Engineer: The target is a Shewanella protein of the Tir chaperone (CesT) family: MKNKKFTLLMMEFTQLVQGSSLLLDENHALLCDFDEMSCRIEDGVRVGLNDSILIMISMGGGPFQSEVALRINADFSLSSDGYIAQFQSEEYFFVRGIPLPEHPQALLKTLSNTLDIAKTLKQELSLHVAN

The starting nanobody, numbered sequentially along its chain, is: QVQLQESGGGLVQAGGSLRLSCAVSGITPGDYDAYWYRQAPGKQRELVAIITLSGFKWYADSAKGRFTISRDNTKNTVYLQMDNLKPEDTAVYYCNAASGDDFYWGQGTQVTVSS

Computed backbone of the complex, before any changes:
């Protein structure tokens, strides 16, 4: 069964936050831009996380050092409950898995907090860039 | 004992300006994210603007370039400057603060833009 709770939340969120930069893709993930920071929100079920969502904020392709990212991930005062990752590209993401929010305003609050953290981590990565 | 009180609404001609204020009490200044929402008759409530703890700002497409959100921590007040107002901006405007796991809402202030 498709996750109706996730789909409904994404629909309600797009009604709350109206704009041309909000798209649901063919897998029902939400693609959005907030102040030029690209984000992707998807159902955690795809990666085995029940009743959860994944929020992924792009921090760009570098030049960042993966060793610094690993140290940031271990520092809870910096990364909170998320982590920096690379997937199939050289692009770095801040990734956070959270329980499925109960309503679109709760999603917005969590997204706003996640964007602030990602912005801080991008700045921290930039301070340690090898030339 | 958290209270949010909006003010500054009213009747204005199209093309005019208004500044909304949201006086916040019961939350430490600068210790909350602030949002402006609006709801027109017969429509769903929609997000207009965000200002976060770190000063990140965001605006809905309908507001971008015309509205400016700001915060004055010495007065514990959040503002929405609305310029070049259009009749479609007519709505009740609500201030919202998010602190910790809690959400706090004001009572709303009416903005009416006449042609």
């Amino acid at each position: 069964m498709k996750n109706k709770k996730f789909t409904l939340l994404m629909m309600e969120f797009t009604q709350l936050v109206q704009g041309s930069s909000l798209l649901l893709d063919e897998n029902h993930a939400l693609l959005c831009d907030f102040d030029e920071m690209s984000c992707r929100i998807e159902d955690g079920v795809r990666v085995g996380l029940n009743d959860s969502i994944l929020i992924m904020i792009s921090m760009g392709g570098g030049p960042f050092q993966s060793e610094v990212a690993l140290r940031i991930n271990a520092d809870f005062s910096l990364s909170s409950d998320g982590y920096i990752a690379q997937f199939q590209s050289e692009e770095y993401f801040f990734v956070r898995g959270i329980p499925l929010p109960e309503h679109p305003q709760a999603l917005l609050k969590t997204l706003s907090n996640t964007l602030d953290i990602a912005k801080t981590l991008k700045q921290e990565l930039s301070l340690h860039v090898a030339n | 004992q958290v209270q949010l009180q909006e003010s500054g609404g009213g009747l204005v001609q199209a093309g005019g300006s208004l500044r909304l204020s949201c006086a916040v009490s019961g939350i430490t200044p600068g210790d909350y994210d602030a949002y402006w929402y609006r709801q027109a008759p017969g429509k769903q409530r929609e997000l207009v603007a965000i200002i976060t703890l770190s000063g990140f700002k965001w605006y809905a497409d309908s507001a971008k370039g015309r509205f400016t959100i700001s915060r004055d921590n010495t007065k514990n007040t959040v503002y929405l400057q609305m310029d070049n107002l259009k009749p479609e901006d007519t709505a009740v405007y609500y201030c919202n603060a998010a602190s910790g796991d809690d959400f706090y809402w004001g009572q709303g202030t009416q903005v009416t833009v006449s042609s």

All structures and outcomes here are computed, not measured.

Do the binder replacements F56M and F103Y loosen its predicted hold?

Analyst: No, the predicted hold is about the same. F56 touches only target L115, whereas M56 also reaches D35, M37 and K119. Y103 keeps target K109 but loses Q105 and A106, so gains and losses may cancel. The baseline stays.

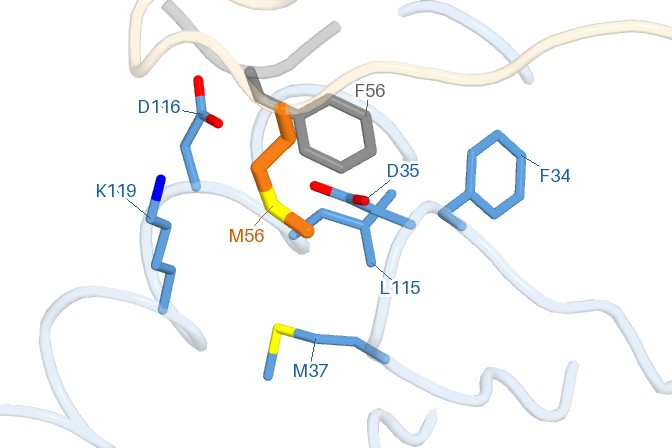
F56M is shown with the old side chain gray, the new one orange, and target F34, D35, M37, L115, D116 and K119 blue. Throughout, dashed lines are the polar contacts of just the one model drawn; the discussion ignores those that don't recur across predictions.

Engineer: How would Y35S with S54Y change the interaction?

Analyst: It is predicted to weaken greatly, with no reliable binding pose. In the baseline, Y35 rests against target L108 and S54 hydrogen-bonds to target D116. Removing one ring may leave a gap, while adding another may cause crowding.

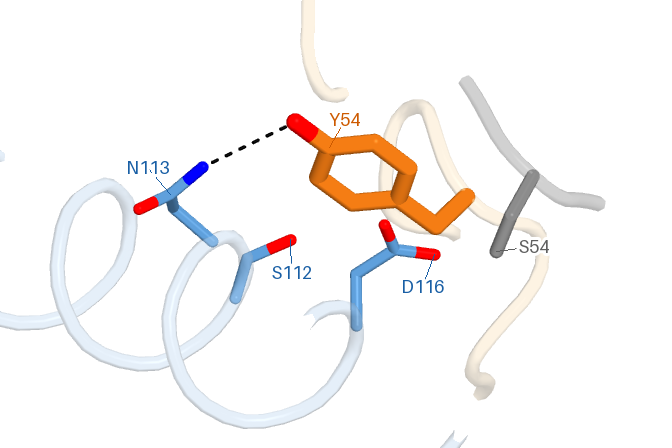
S54Y appears beside target S112, N113 and D116.

Engineer: I need a binder at least as good as the baseline. Does F103V clear that bar?

Analyst: No, its predicted binding falls far short. F103 lies against the target's helical residues Q105, A106 and K109, and the variant cannot be placed confidently. Valine is probably too short to cover that patch.

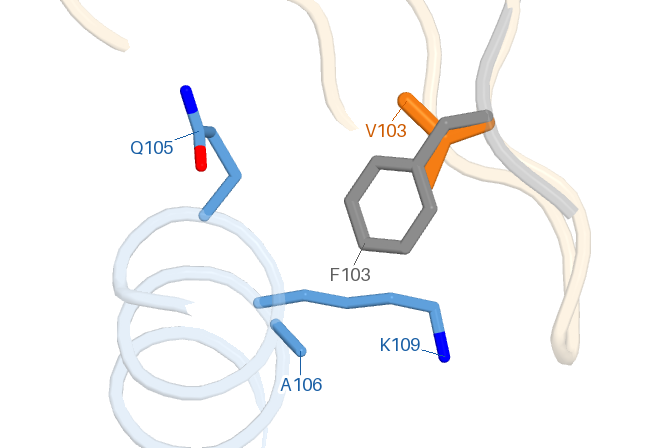
F103V is laid onto the earlier pose near target Q105, A106 and K109.

Engineer: I'm tempted to drop F56E with W58L. Would I miss a better binder?

Analyst: No, predicted binding declines sharply and the pose becomes uncertain. F56 and W58 cover hydrophobic target residues L115, V17 and F34. A carboxylate and a smaller side chain plausibly suit that surface poorly, though either could be responsible.

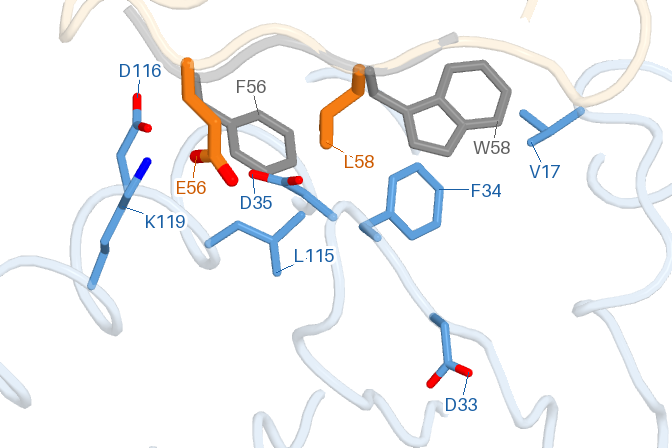
F56E and W58L are overlaid on the earlier pose near target V17, F34 and L115.

Engineer: Would it bind better or worse after L53I and S54L?

Analyst: Better, by prediction, and this becomes the baseline. Position 53 only grazes target D116 either way. S54's hydrogen bond to D116 gives way to a backbone hydrogen bond plus leucine packing, which may explain the pair's gain.

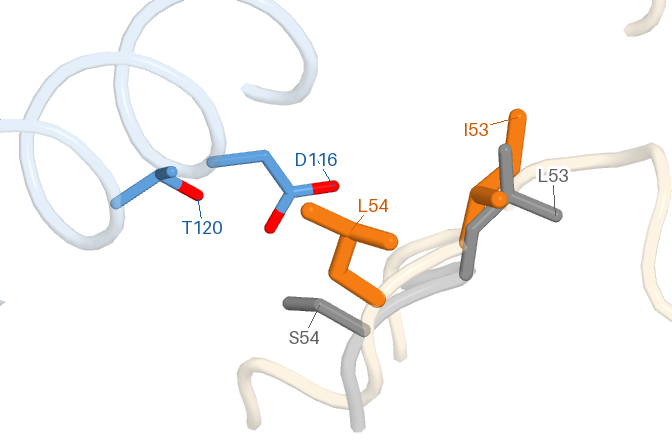
L53I and S54L appear with target D116 and T120.

Engineer: Do T52L and A98G reduce the hold?

Analyst: Yes, the modelled hold drops greatly, leaving no dependable pose. T52 in CDR2 touches target S112 and hydrogen-bonds to D116, while A98 in CDR3 meets target K109. Leucine has no hydroxyl to offer, and glycine lacks alanine's methyl group.

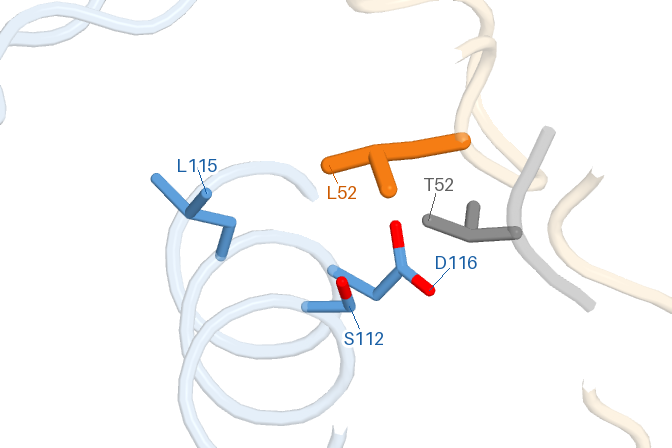
T52L is shown among target S112, L115 and D116.

Engineer: What would Y35G, T52M and F56R do to the interaction?

Analyst: They are expected to weaken it severely, and no clear pose emerges. They remove Y35's ring from target L108, T52's hydroxyl from target D116, and F56's ring from target F34 and L115. Any of these losses could matter.

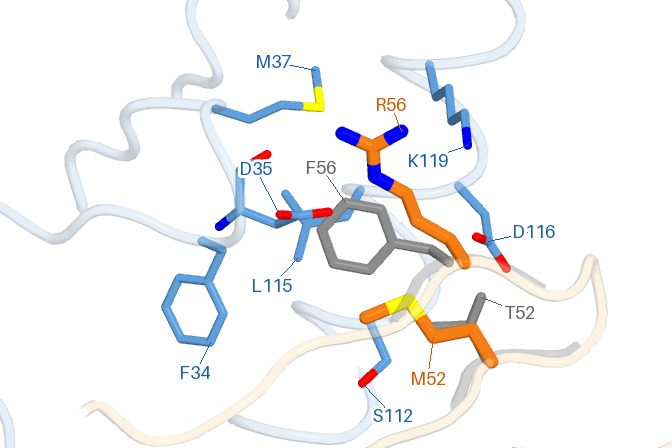
F56R and T52M are superimposed on the earlier pose near target F34, L115 and D116.

Engineer: Does Y35W at least match the baseline?

Analyst: No, it falls far below in predicted binding, without a convincing pose. Y35 in CDR1 both contacts target L108 and hydrogen-bonds to S112. Tryptophan is aromatic too, so tyrosine's size or hydroxyl seems important.

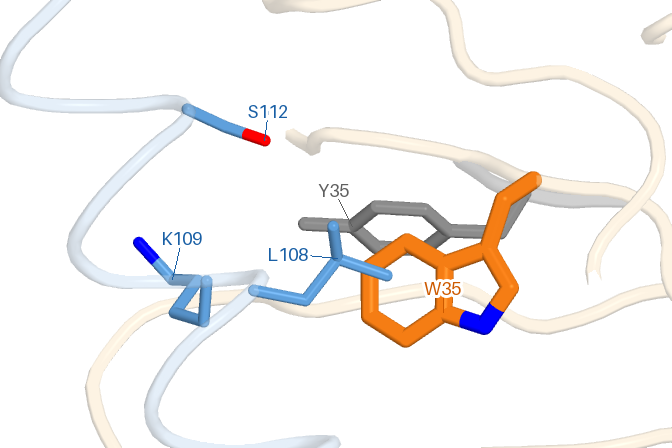
Y35W appears beside target L108, K109 and S112.

Engineer: Would skipping G100T mean missing a better binder?

Analyst: Yes, it is predicted to bind better and becomes the baseline. Both residues only brush target K109, but nearby binder A98 gains a backbone hydrogen bond to that lysine. The benefit may come indirectly, through the shape of CDR3.

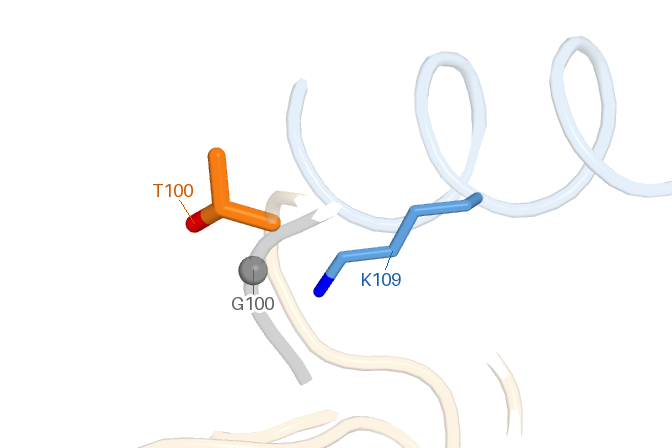
G100T is shown near target K109.

Engineer: Is binding better or worse with D33L, I53R and A98T?

Analyst: Much worse in the prediction, with the pose unresolved. Binder D33 forms a salt bridge with target K109, which leucine cannot make. Arginine adds positive charge near that lysine, and threonine adds bulk where A98 meets it, so each could contribute.

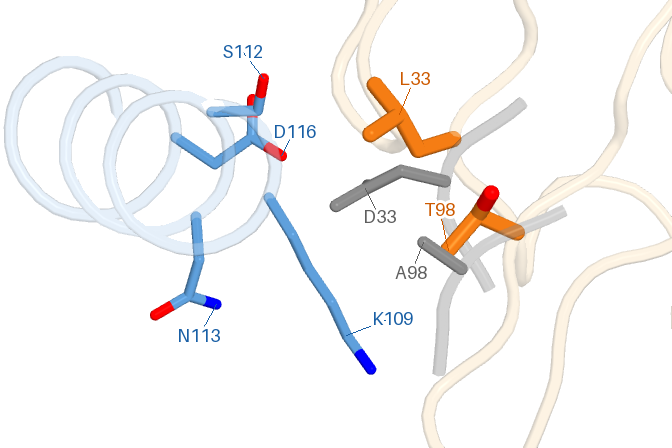
D33L and A98T appear with target K109, S112, N113 and D116.

Engineer: Does L54R weaken the hold?

Analyst: Yes, the computed hold is reduced. Arginine still touches target D116 but loses leucine's backbone hydrogen bond. Target K109 also loses its bonds to binder D33 and A98, gaining backbone hydrogen bonds with S99 and T100. An opposite charge beside D116 apparently does not make up for the rearrangement.

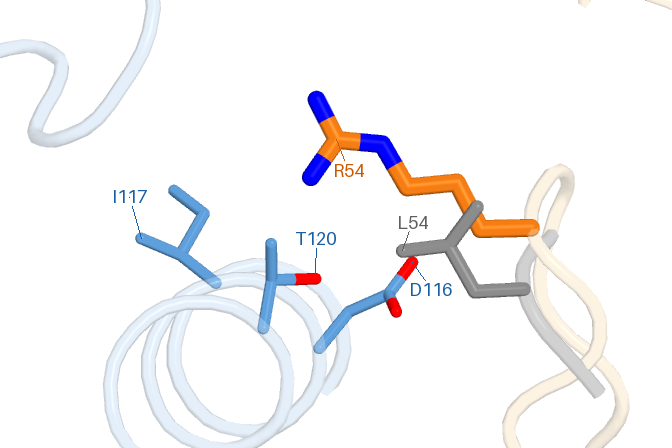
L54R is shown beside target D116, I117 and T120.

Engineer: How would A34M, F56I and T100G alter the interaction?

Analyst: They are predicted to strengthen it, and all three carry forward. I56 keeps target F34 and L115 while exchanging D35 for K119. The restored G100 makes a backbone hydrogen bond to target K109 as A98 loses its own, and binder L54 and K57 gain backbone bonds to target K119 and D35, respectively. M34 has no consistent target contact, so its role is unexplained.

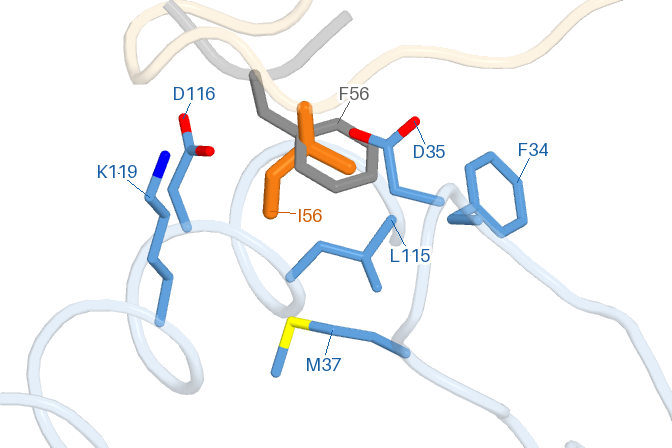
F56I appears among target F34, D35, L115 and K119.

Engineer: Does the variant with L54S and I56F keep up with the baseline?

Analyst: No, predicted binding is far poorer, with no trustworthy pose. It gives up leucine against target D116 and isoleucine against target F34, L115 and K119. Both incoming residues are present in the starting design, so their effect seems to depend on the surrounding sequence.

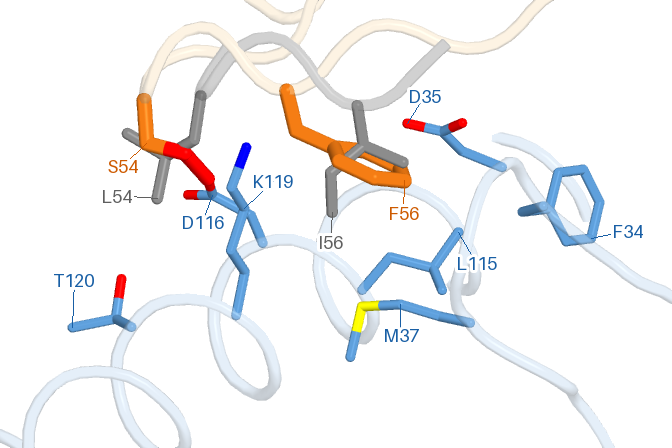
L54S and I56F are shown near target F34, L115, D116 and K119.

Engineer: If I drop L54V with G55A, do I lose an improvement?

Analyst: No, expected binding declines steeply. V54 touches target D116 and K119 but keeps only the K119 backbone hydrogen bond. A55 makes just glancing contact, and binder T52 shifts its packing from target S112 to D116. Branched valine or the loss of flexible glycine may strain the loop.

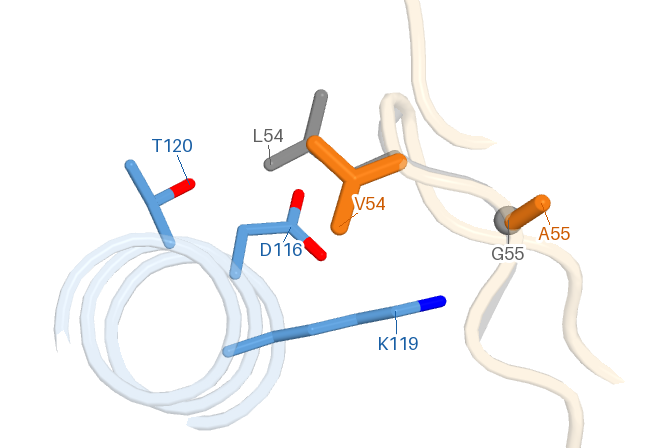
L54V and G55A appear beside target D116, K119 and T120.

Engineer: Would the nanobody bind more tightly or more loosely after T52I, I53K and L54V?

Analyst: Far more loosely, as modelled. In the baseline, all three positions hydrogen-bond to target D116, and the variant loses those bonds. I52 sits against target S112, L115 and D116, but nonpolar contact probably cannot compensate for leaving a carboxylate without those partners.

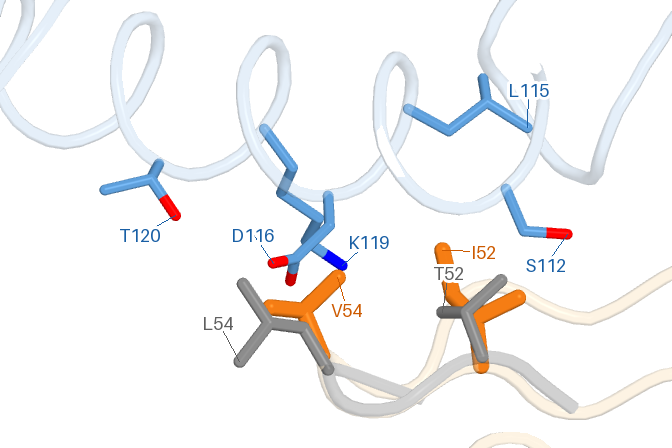
T52I and L54V are shown with target S112, L115, D116 and K119.

Engineer: Do D33W and I50L lessen the hold?

Analyst: No, the predicted hold becomes firmer, making this the baseline. Binder D33 sits near the similarly negative target D116, whereas W33 hydrogen-bonds to it and spreads across target K109, S112 and N113. Position 50 touches target F34 either way. Relieved repulsion and broader packing are plausible causes, though neither replacement appears alone.

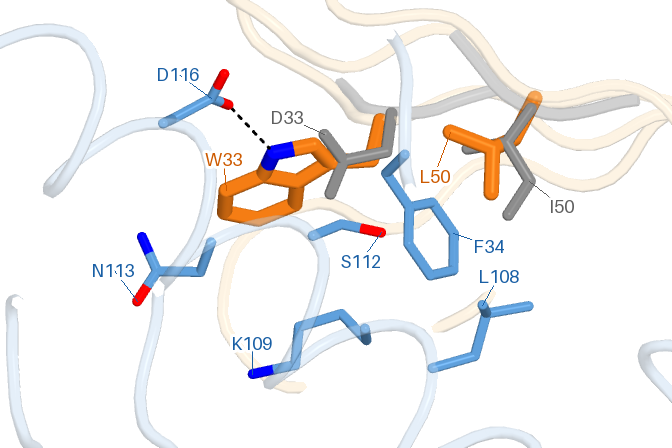
D33W and I50L appear among target F34, K109, S112, N113 and D116.

Engineer: How would T52I with D101L affect the interaction?

Analyst: It is predicted to weaken markedly, and the binder finds no settled position. D101 only skims target K109, although its charge may help. Isoleucine lacks the hydroxyl T52 can offer target D116, a loss shared by every replacement tried at 52.

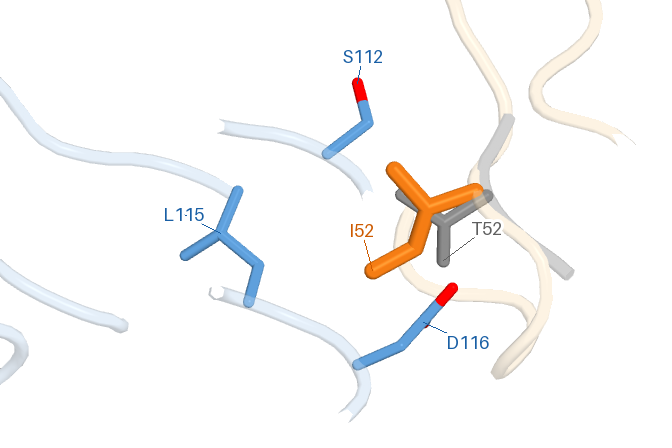
T52I is placed on the earlier pose beside target S112, L115 and D116.

Engineer: Is the variant with L50Y and I56K at least as good as the baseline?

Analyst: No, its computed binding is far weaker and its pose is in doubt. L50 and I56 both contact target F34, and I56 also meets target D35, L115 and K119. Tyrosine may crowd this patch, while lysine brings charge onto hydrophobic surface near another lysine.

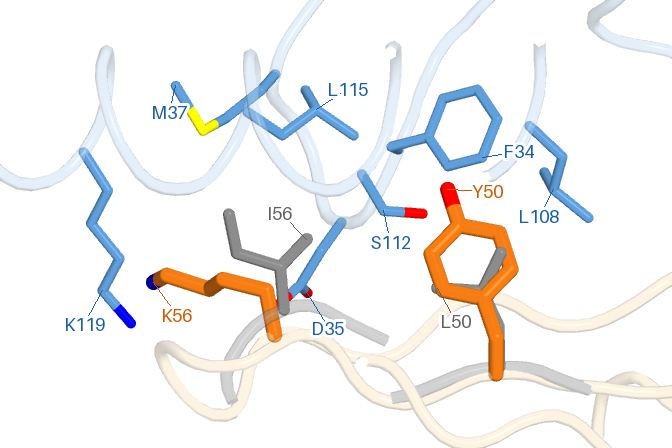
L50Y and I56K are overlaid on the earlier pose near target F34, D35, L115 and K119.

Engineer: Which design is best overall?

Analyst: The one carrying D33W, A34M, I50L, L53I, S54L and F56I, predicted to bind far better than the start: QVQLQESGGGLVQAGGSLRLSCAVSGITPGDYWMYWYRQAPGKQRELVALITILGIKWYADSAKGRFTISRDNTKNTVYLQMDNLKPEDTAVYYCNAASGDDFYWGQGTQVTVSS

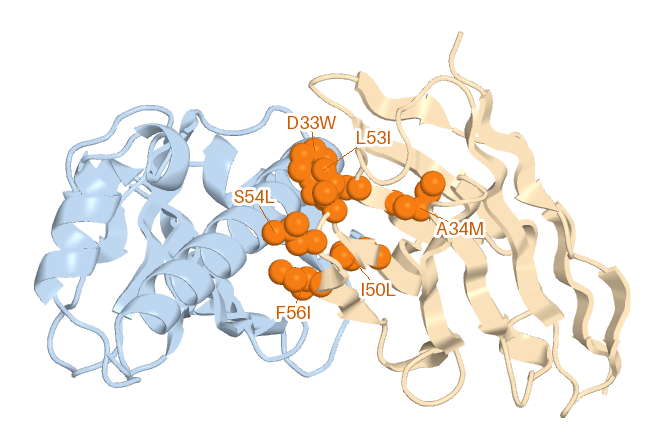
The final complex shows the target pale blue and the binder pale orange, with side chains that differ from the start as orange spheres.

Engineer: What does this target want from a binder?

Analyst: The predictions favor surrounding target D116 with uncharged hydrogen-bond partners: binder W33, T52 and the backbone at I53 and L54. They also favor hydrophobic L50, I56 and W58 around target F34, tyrosine at 35 against target L108 and S112, and a ring at 103 beside target Q105 and K109. Binder framework residues Y37, L47 and D61 meet the target's L16 to S20 stretch, but no variant tests them.

The predictions argue against valine at 103, tryptophan at 35 and arginine at 54. Less certainly, because these changes come in combinations, they discourage removing T52's hydroxyl, shrinking Y35 or W58, and putting valine at 54 or a charge at 56.